Scientist: An arginine on a beta strand sits amid this site, with a helical patch off to one side. The target is a winged helix-turn-helix domain-containing protein from Arcobacteraceae, and the binder is a nanobody, numbered sequentially rather than by an antibody scheme.

Target: MANNQDDILTYLKNGNVISPAVAAHEFNCYCLAAVIKKLRDKGNEILAREIPGTRTKEYYMELSGE

Starting nanobody: EVQLVESGGGVVQPGGSLRLSCAASGFTVSSGSMYWYRQAAGIERELIASINGGGGTLYVDSVKGRFTISRDNSENTMYLQMNSLRAEDTGLYYCAAFYRQRSTGRRADYWGQGTLVTVSS

Folding the sequences together gives this model.
Amino acid sequence: MANNQDDILTYLKNGNVISPAVAAHEFNCYCLAAVIKKLRDKGNEILAREIPGTRTKEYYMELSGE
Amino acid sequence: EVQLVESGGGVVQPGGSLRLSCAASGFTVSSGSMYWYRQAAGIERELIASINGGGGTLYVDSVKGRFTISRDNSENTMYLQMNSLRAEDTGLYYCAAFYRQRSTGRRADYWGQGTLVTVSS
């Protein structure tokens, strides 16, 4: 079911990166920036970068070597 | 440290097929986002396909329906199956990964050396 903040947070915590296209395709989430803002407001350190050679953003978390 | 090595490039006729391989070391291919790029002479490197850690794939319009990105976790290798090749597909093909750099603990982009694909009659 779509648009689950917890599912996206779990996806990021597992070391995956998420773009607007992945969010739409895998999570039926069409407002990724808003979800990321809410997750950041809850204290999650979520980073962003542009995919090289594009203007598309990806969001991710840094993970320790745990 | 992450290392990526492409292979499978070669000379092929228009309409032909090739499968490119990207052998990875220093990380597990299923644990990160991986990408295929290509670069034709005199043109900037362009993203053509990606696969995320969950197995979801994305393609640019120019390769949709002709190219398939996949991975084999037992070989720790990503593939690009290229069908119905055209002259405009000629170029140097790179794999890339966005993964944690051991020395900093921060994610960085890693690139292979590239494998050449030539489509000519």

How do they meet?

Colleague: That arginine, the target's Arg49, is met by the nanobody's Tyr35, Phe98 and Asp109, while CDR2 reaches the helical patch. Every structure and outcome here is computed, and none has been confirmed by experiment. Each mutant is compared with the incumbent, the best design so far.

Scientist: Is Phe98Glu, in CDR3, enhancing, neutral or detrimental for affinity?

Colleague: Severely detrimental, by prediction. Phe98 rests against the target's Val17, Arg49 and Tyr60, and with glutamate no reliable complex emerges. An acid might seem suited to the arginine, but probably cannot replace the ring's broad packing surface.

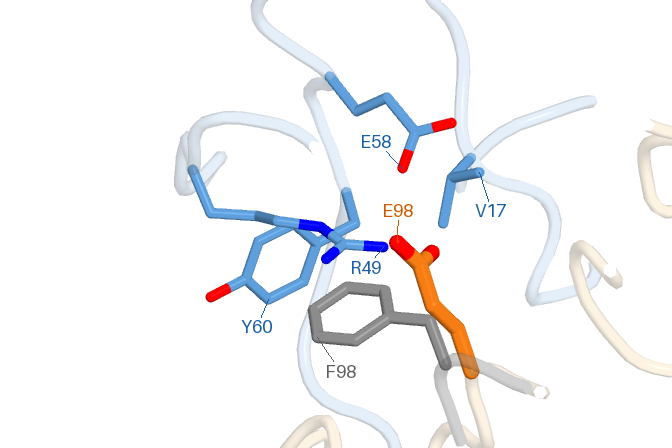
Phe98Glu is overlaid on the earlier pose, with the old side chain gray, the new one orange, and target Val17, Arg49, Glu58 and Tyr60 blue. Throughout, dashed lines are the polar contacts of just the one model drawn; the text follows the consensus of the predictions, so the two can differ.

Scientist: If Phe98Asp were made, would binding suffer?

Colleague: Yes, predicted binding suffers badly, and the nanobody's placement is uncertain. Aspartate is shorter still, and presumably brings a poorly accommodated charge where the ring lies.

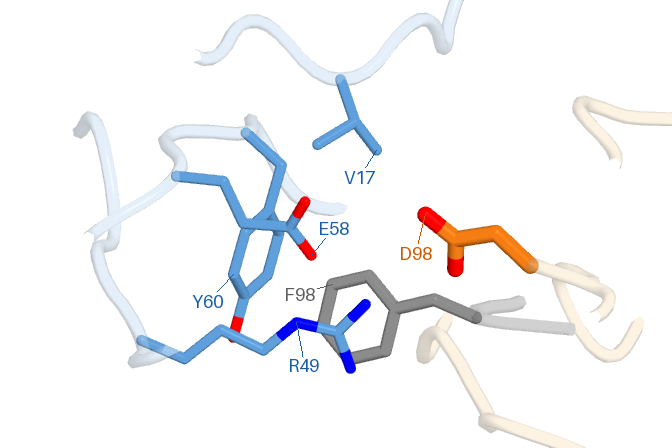
Phe98Asp is shown with target Val17, Arg49, Glu58 and Tyr60.

Scientist: Should the CDR3 mutant with Arg102Ser and Asp109Gln keep, gain or lose binding?

Colleague: It is expected to lose a great deal, with no dependable docking. Arg102 has no stable contact, whereas Asp109 forms a salt bridge with target Arg49 and touches target Pro52. Losing that bridge is a plausible cause, but the edits aren't separated.

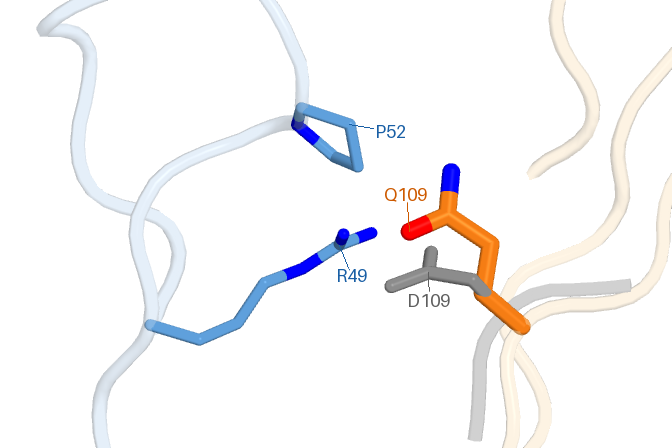
Asp109Gln is overlaid on the earlier pose beside target Arg49 and Pro52.

Scientist: Does Phe98His impair binding?

Colleague: Yes, modelled binding is heavily impaired, and no clear arrangement emerges. Histidine keeps a ring, but a smaller, more polar one, which apparently suits target Val17 and Tyr60 poorly.

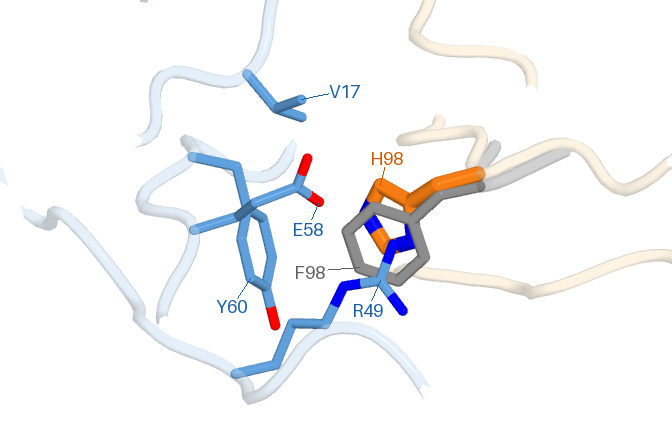
Phe98His is overlaid on the earlier pose beside target Val17, Arg49, Glu58 and Tyr60.

Scientist: Which binds more tightly, the Ser33Asp mutant or the incumbent?

Colleague: The incumbent, by a wide predicted margin. Ser33, in CDR1, lies against target Val17, and the mutant cannot be placed reliably. Pressing a charge against that nonpolar side chain probably costs too much hydration.

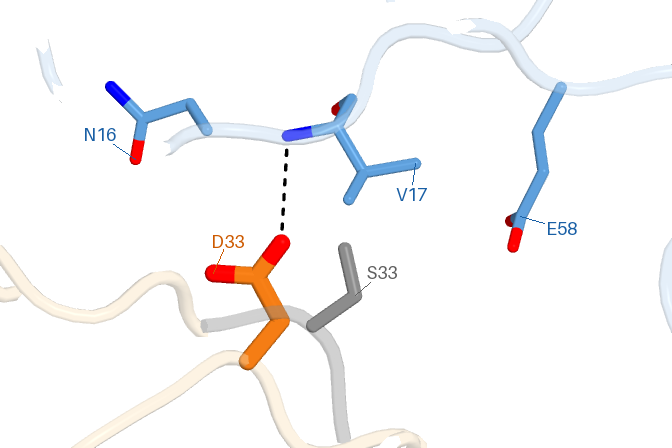
Ser33Asp is shown with target Asn16, Val17 and Glu58.

Scientist: Briefly, how does Tyr35Phe change binding?

Colleague: It sharply erodes predicted binding, leaving the docking unresolved. Tyr35, in CDR1, hydrogen-bonds to target Arg49 and Glu58 and leans on Ile51 and Glu58. Only the hydroxyl is removed, which suggests those bonds matter greatly.

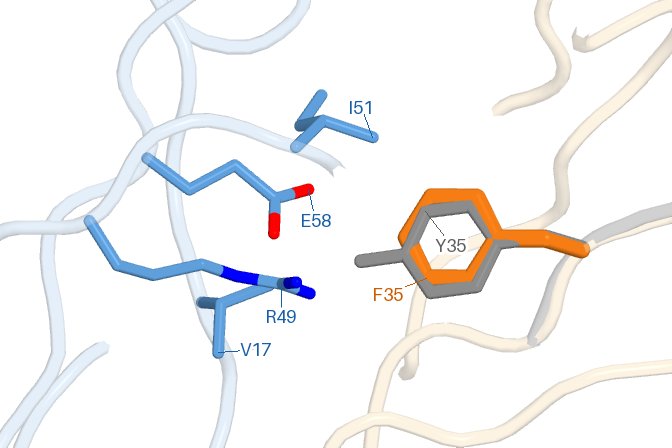
Tyr35Phe is overlaid on the earlier pose beside target Val17, Arg49, Ile51 and Glu58.

Scientist: How would you classify Ser31Gln, Asn52Ile and Phe98Trp together?

Colleague: Strongly detrimental in the prediction, with no trustworthy complex. In the incumbent, Ser31 grazes target Gly15 and Asn52 hydrogen-bonds to target Tyr11. Isoleucine cannot make that side-chain bond, and tryptophan may crowd Phe98's space, but no single edit can be blamed.

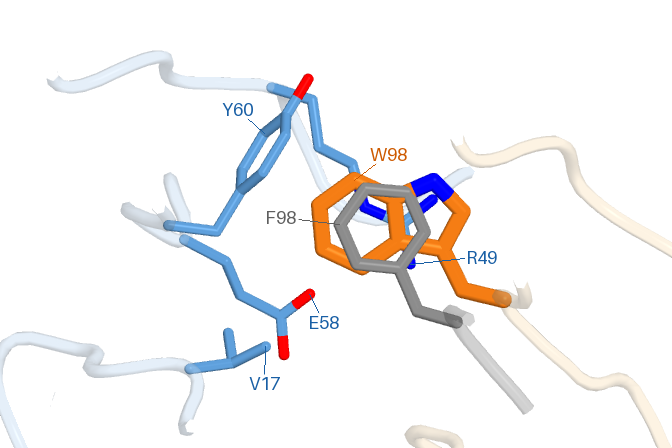
Phe98Trp is shown with target Val17, Arg49, Glu58 and Tyr60.

Scientist: Would binding suffer with Leu58Val, in CDR2?

Colleague: No, predicted binding improves, and this mutant becomes the incumbent. Both side chains touch Ala21 on a target helix, so the contacts don't explain the gain.

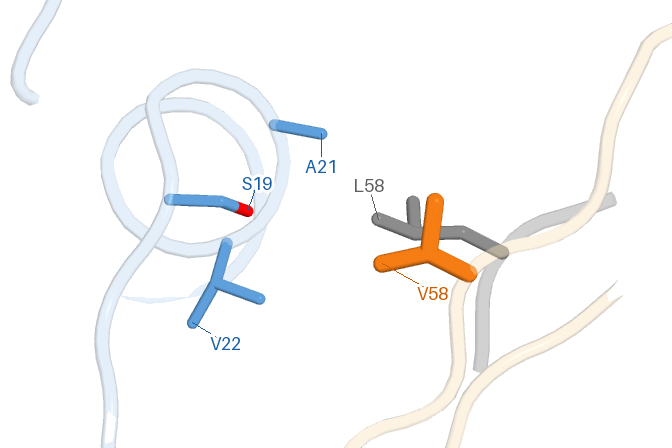
Leu58Val is shown with target Ser19, Ala21 and Val22.

Scientist: Is adding Asn52Pro and Gly56Ile, both in CDR2, expected to keep, gain or lose binding?

Colleague: It is expected to gain, and both edits carry forward. Binder position 52 trades its bond to target Tyr11 for packing against Val17 and Val22, plus a backbone-to-backbone hydrogen bond with Val17. Where Gly56 only brushes target Glu26, isoleucine meets Tyr11, Val22 and Glu26. Better nonpolar coverage of the helical patch may explain the pair's gain.

Elsewhere, binder Arg100 picks up target Gly15, Tyr60 and Met61, while binder Tyr35, Val58 and Arg106 each lose some packing.

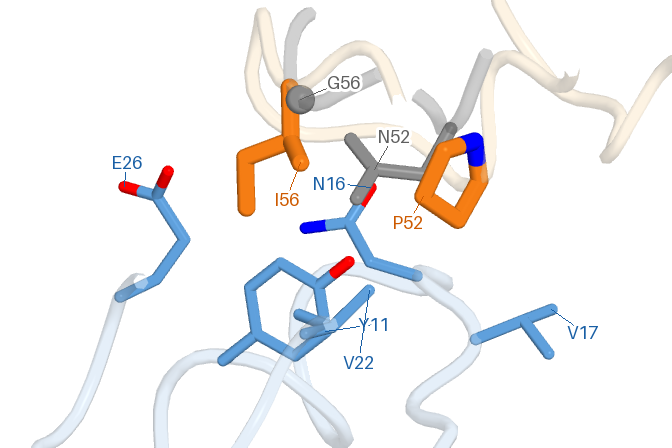
Asn52Pro and Gly56Ile are shown with target Tyr11, Asn16, Val17, Val22 and Glu26.

Scientist: Does combining Gly54Gln, Ala108Gln and Asp109Thr impair binding?

Colleague: No, it improves modelled binding, making this the incumbent. The binder's backbone at 54, already bonded to target Asn16, now also bonds to Tyr11. Position 108 makes no lasting contact either way. Thr109 replaces the salt bridge to target Arg49 with a hydrogen bond, so a charge there appears dispensable.

Binder Ile56 also gains target His25 and a backbone bond to Glu26, while binder Ser33 and Pro52 let go of target Val17. The credit belongs to the three edits as a set.

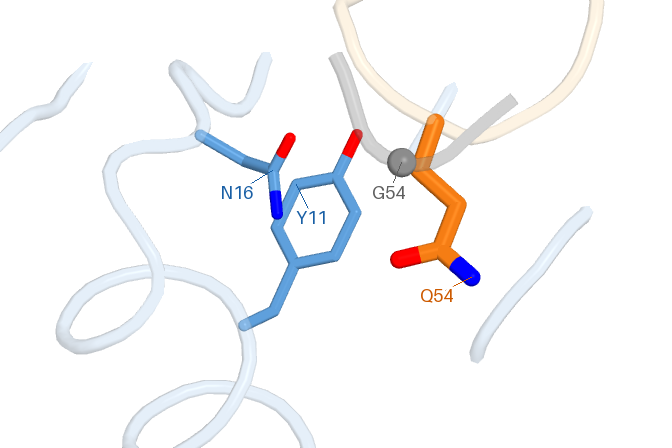
Gly54Gln is shown with target Tyr11 and Asn16.

Scientist: Compare Gln54Ser with the incumbent: which binds more tightly?

Colleague: The incumbent is predicted to. Serine touches and hydrogen-bonds to target Tyr11, but the backbone bonds to Tyr11 and Asn16 disappear, as does binder Ile56's bond to target Glu26. Glutamine may help by favoring a loop shape that presents the backbone well.

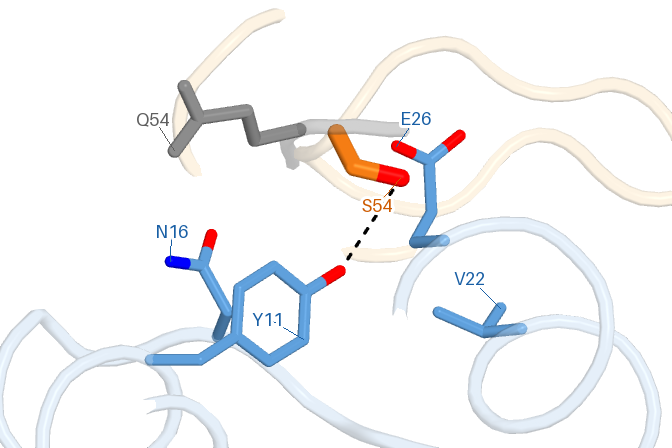
Gln54Ser is shown with target Tyr11, Asn16, Val22 and Glu26.

Scientist: What do Val29Ile, Pro52Asn and Ile56Gly do to binding?

Colleague: They greatly erode computed binding, and no convincing complex remains. Val29 has no consistent contact, while the two reversions remove side chains covering target Val22 and His25. That loss is the likelier cause, though this mutant doesn't isolate it.

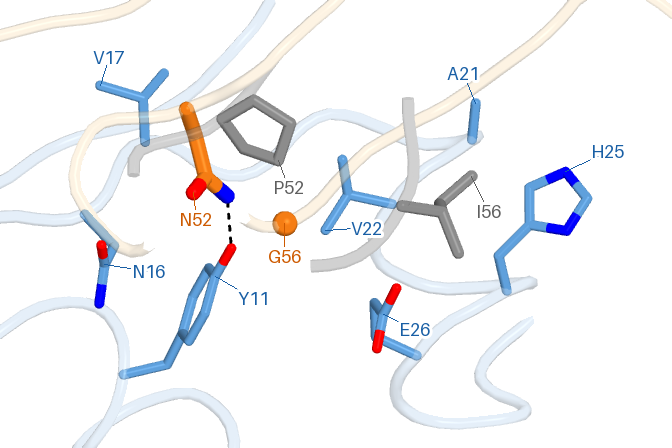
Pro52Asn and Ile56Gly are shown with target residues including Tyr11, Val22, His25 and Glu26.

Scientist: Is Ile56Leu enhancing, neutral or detrimental?

Colleague: Detrimental to predicted affinity. Leucine keeps target His25 and the backbone bond to Glu26 but loses Val22. The two side chains are isomers, so isoleucine's branching close to the backbone probably fits this helix better.

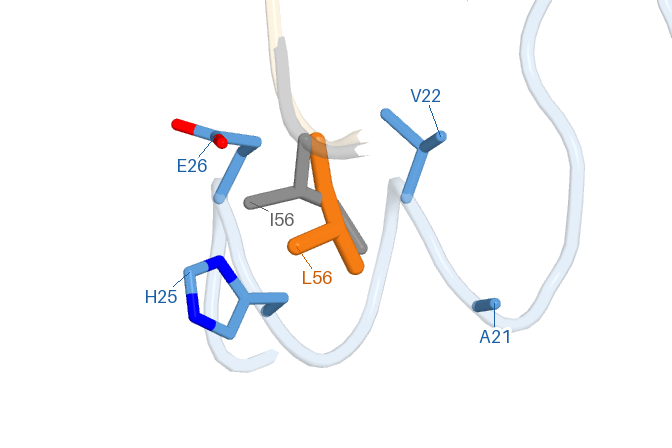
Ile56Leu is shown with target Ala21, Val22, His25 and Glu26.

Scientist: If Pro52Asn were made alone, would binding suffer?

Colleague: Yes, modelled binding drops steeply. Asparagine regains its bond to target Tyr11 but gives up Val22, and binder Gln54 and Ile56 lose their backbone bonds to the target. In this version of CDR2, proline seems both to pack and to hold the loop in shape.

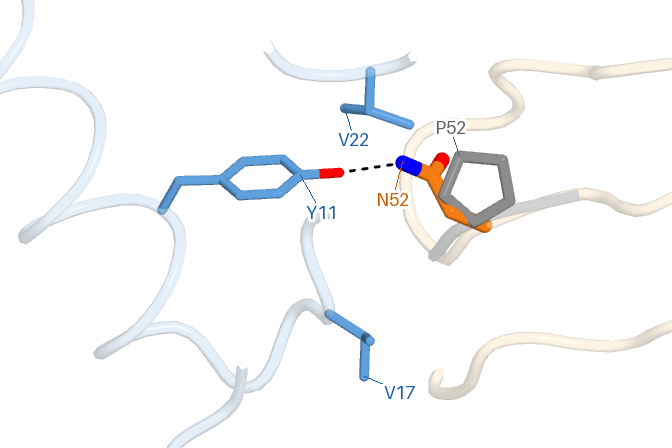
Pro52Asn is shown with target Tyr11, Val17 and Val22.

Scientist: Would Arg107Lys, in CDR3, keep, gain or lose binding?

Colleague: A large loss is predicted, with the nanobody's position left in doubt. Arg107 hydrogen-bonds to the target backbone at Gly15 and Met61, lies against Tyr60, and bonds through its own backbone to Glu62. Lysine keeps the charge, but likely cannot span those partners as the flat guanidinium group does.

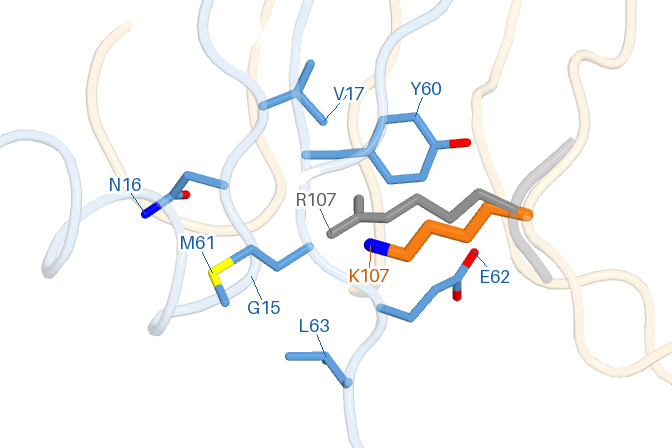
Arg107Lys is shown with target residues including Gly15, Tyr60, Met61 and Glu62.

Scientist: Does Arg100Gln, in CDR3, impair binding?

Colleague: No, predicted binding is about the same, and the incumbent stays. Arg100 by now only skims target Leu63 and Gly65. Glutamine touches target Glu62 and bonds to Leu63's backbone, while binder Arg106 gains a salt bridge to target Glu62. These added contacts bring no clear benefit.

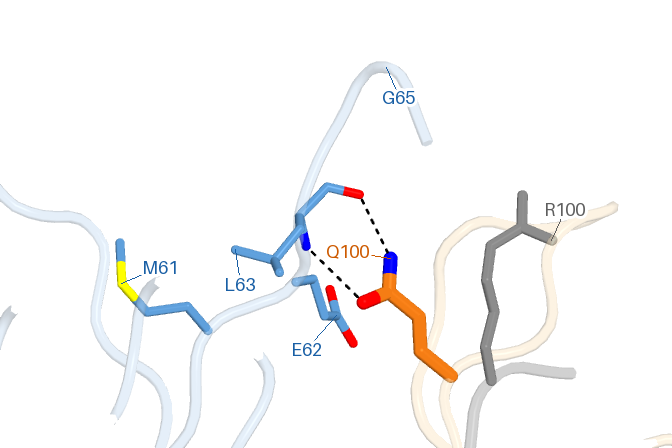
Arg100Gln is shown with target Met61, Glu62, Leu63 and Gly65.

Scientist: Which design comes out best overall?

Colleague: The one carrying Asn52Pro, Gly54Gln, Gly56Ile, Leu58Val, Ala108Gln and Asp109Thr. It is predicted to bind far better than the start, though confidence in its modelled interface is moderate.

Its sequence is: EVQLVESGGGVVQPGGSLRLSCAASGFTVSSGSMYWYRQAAGIERELIASIPGQGITVYVDSVKGRFTISRDNSENTMYLQMNSLRAEDTGLYYCAAFYRQRSTGRRQTYWGQGTLVTVSS

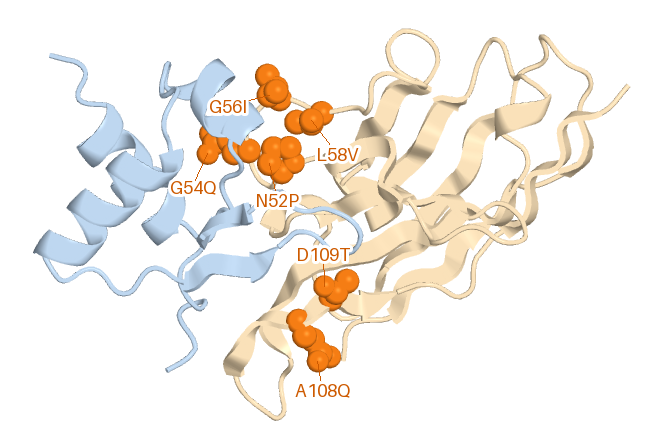
The final complex is shown with the target pale blue, the binder pale orange, and side chains that differ from the start as orange spheres.

Scientist: So what does this target want from a binder?

Colleague: Around target Arg49, the predictions favor the binder's Phe98 for its nonpolar ring and Tyr35 for its hydroxyl, with a hydrogen-bonding partner such as threonine at 109. They favor arginine at binder 107 to bridge the target's loops. Framework Tyr37, Trp111 and Leu47 meet target Pro52 and Thr54, though no mutant tests them.

Against the helical patch, they favor a CDR2 with rigid Pro52, beta-branched Ile56 and Val58, and glutamine over serine at 54. On the binder, they argue against acids at 33 or 98, histidine at 98 and a return to asparagine at 52. They also warn against the seemingly conservative Tyr35Phe, Ile56Leu and Arg107Lys, where exact shape and hydrogen bonding appear to matter more than chemical class.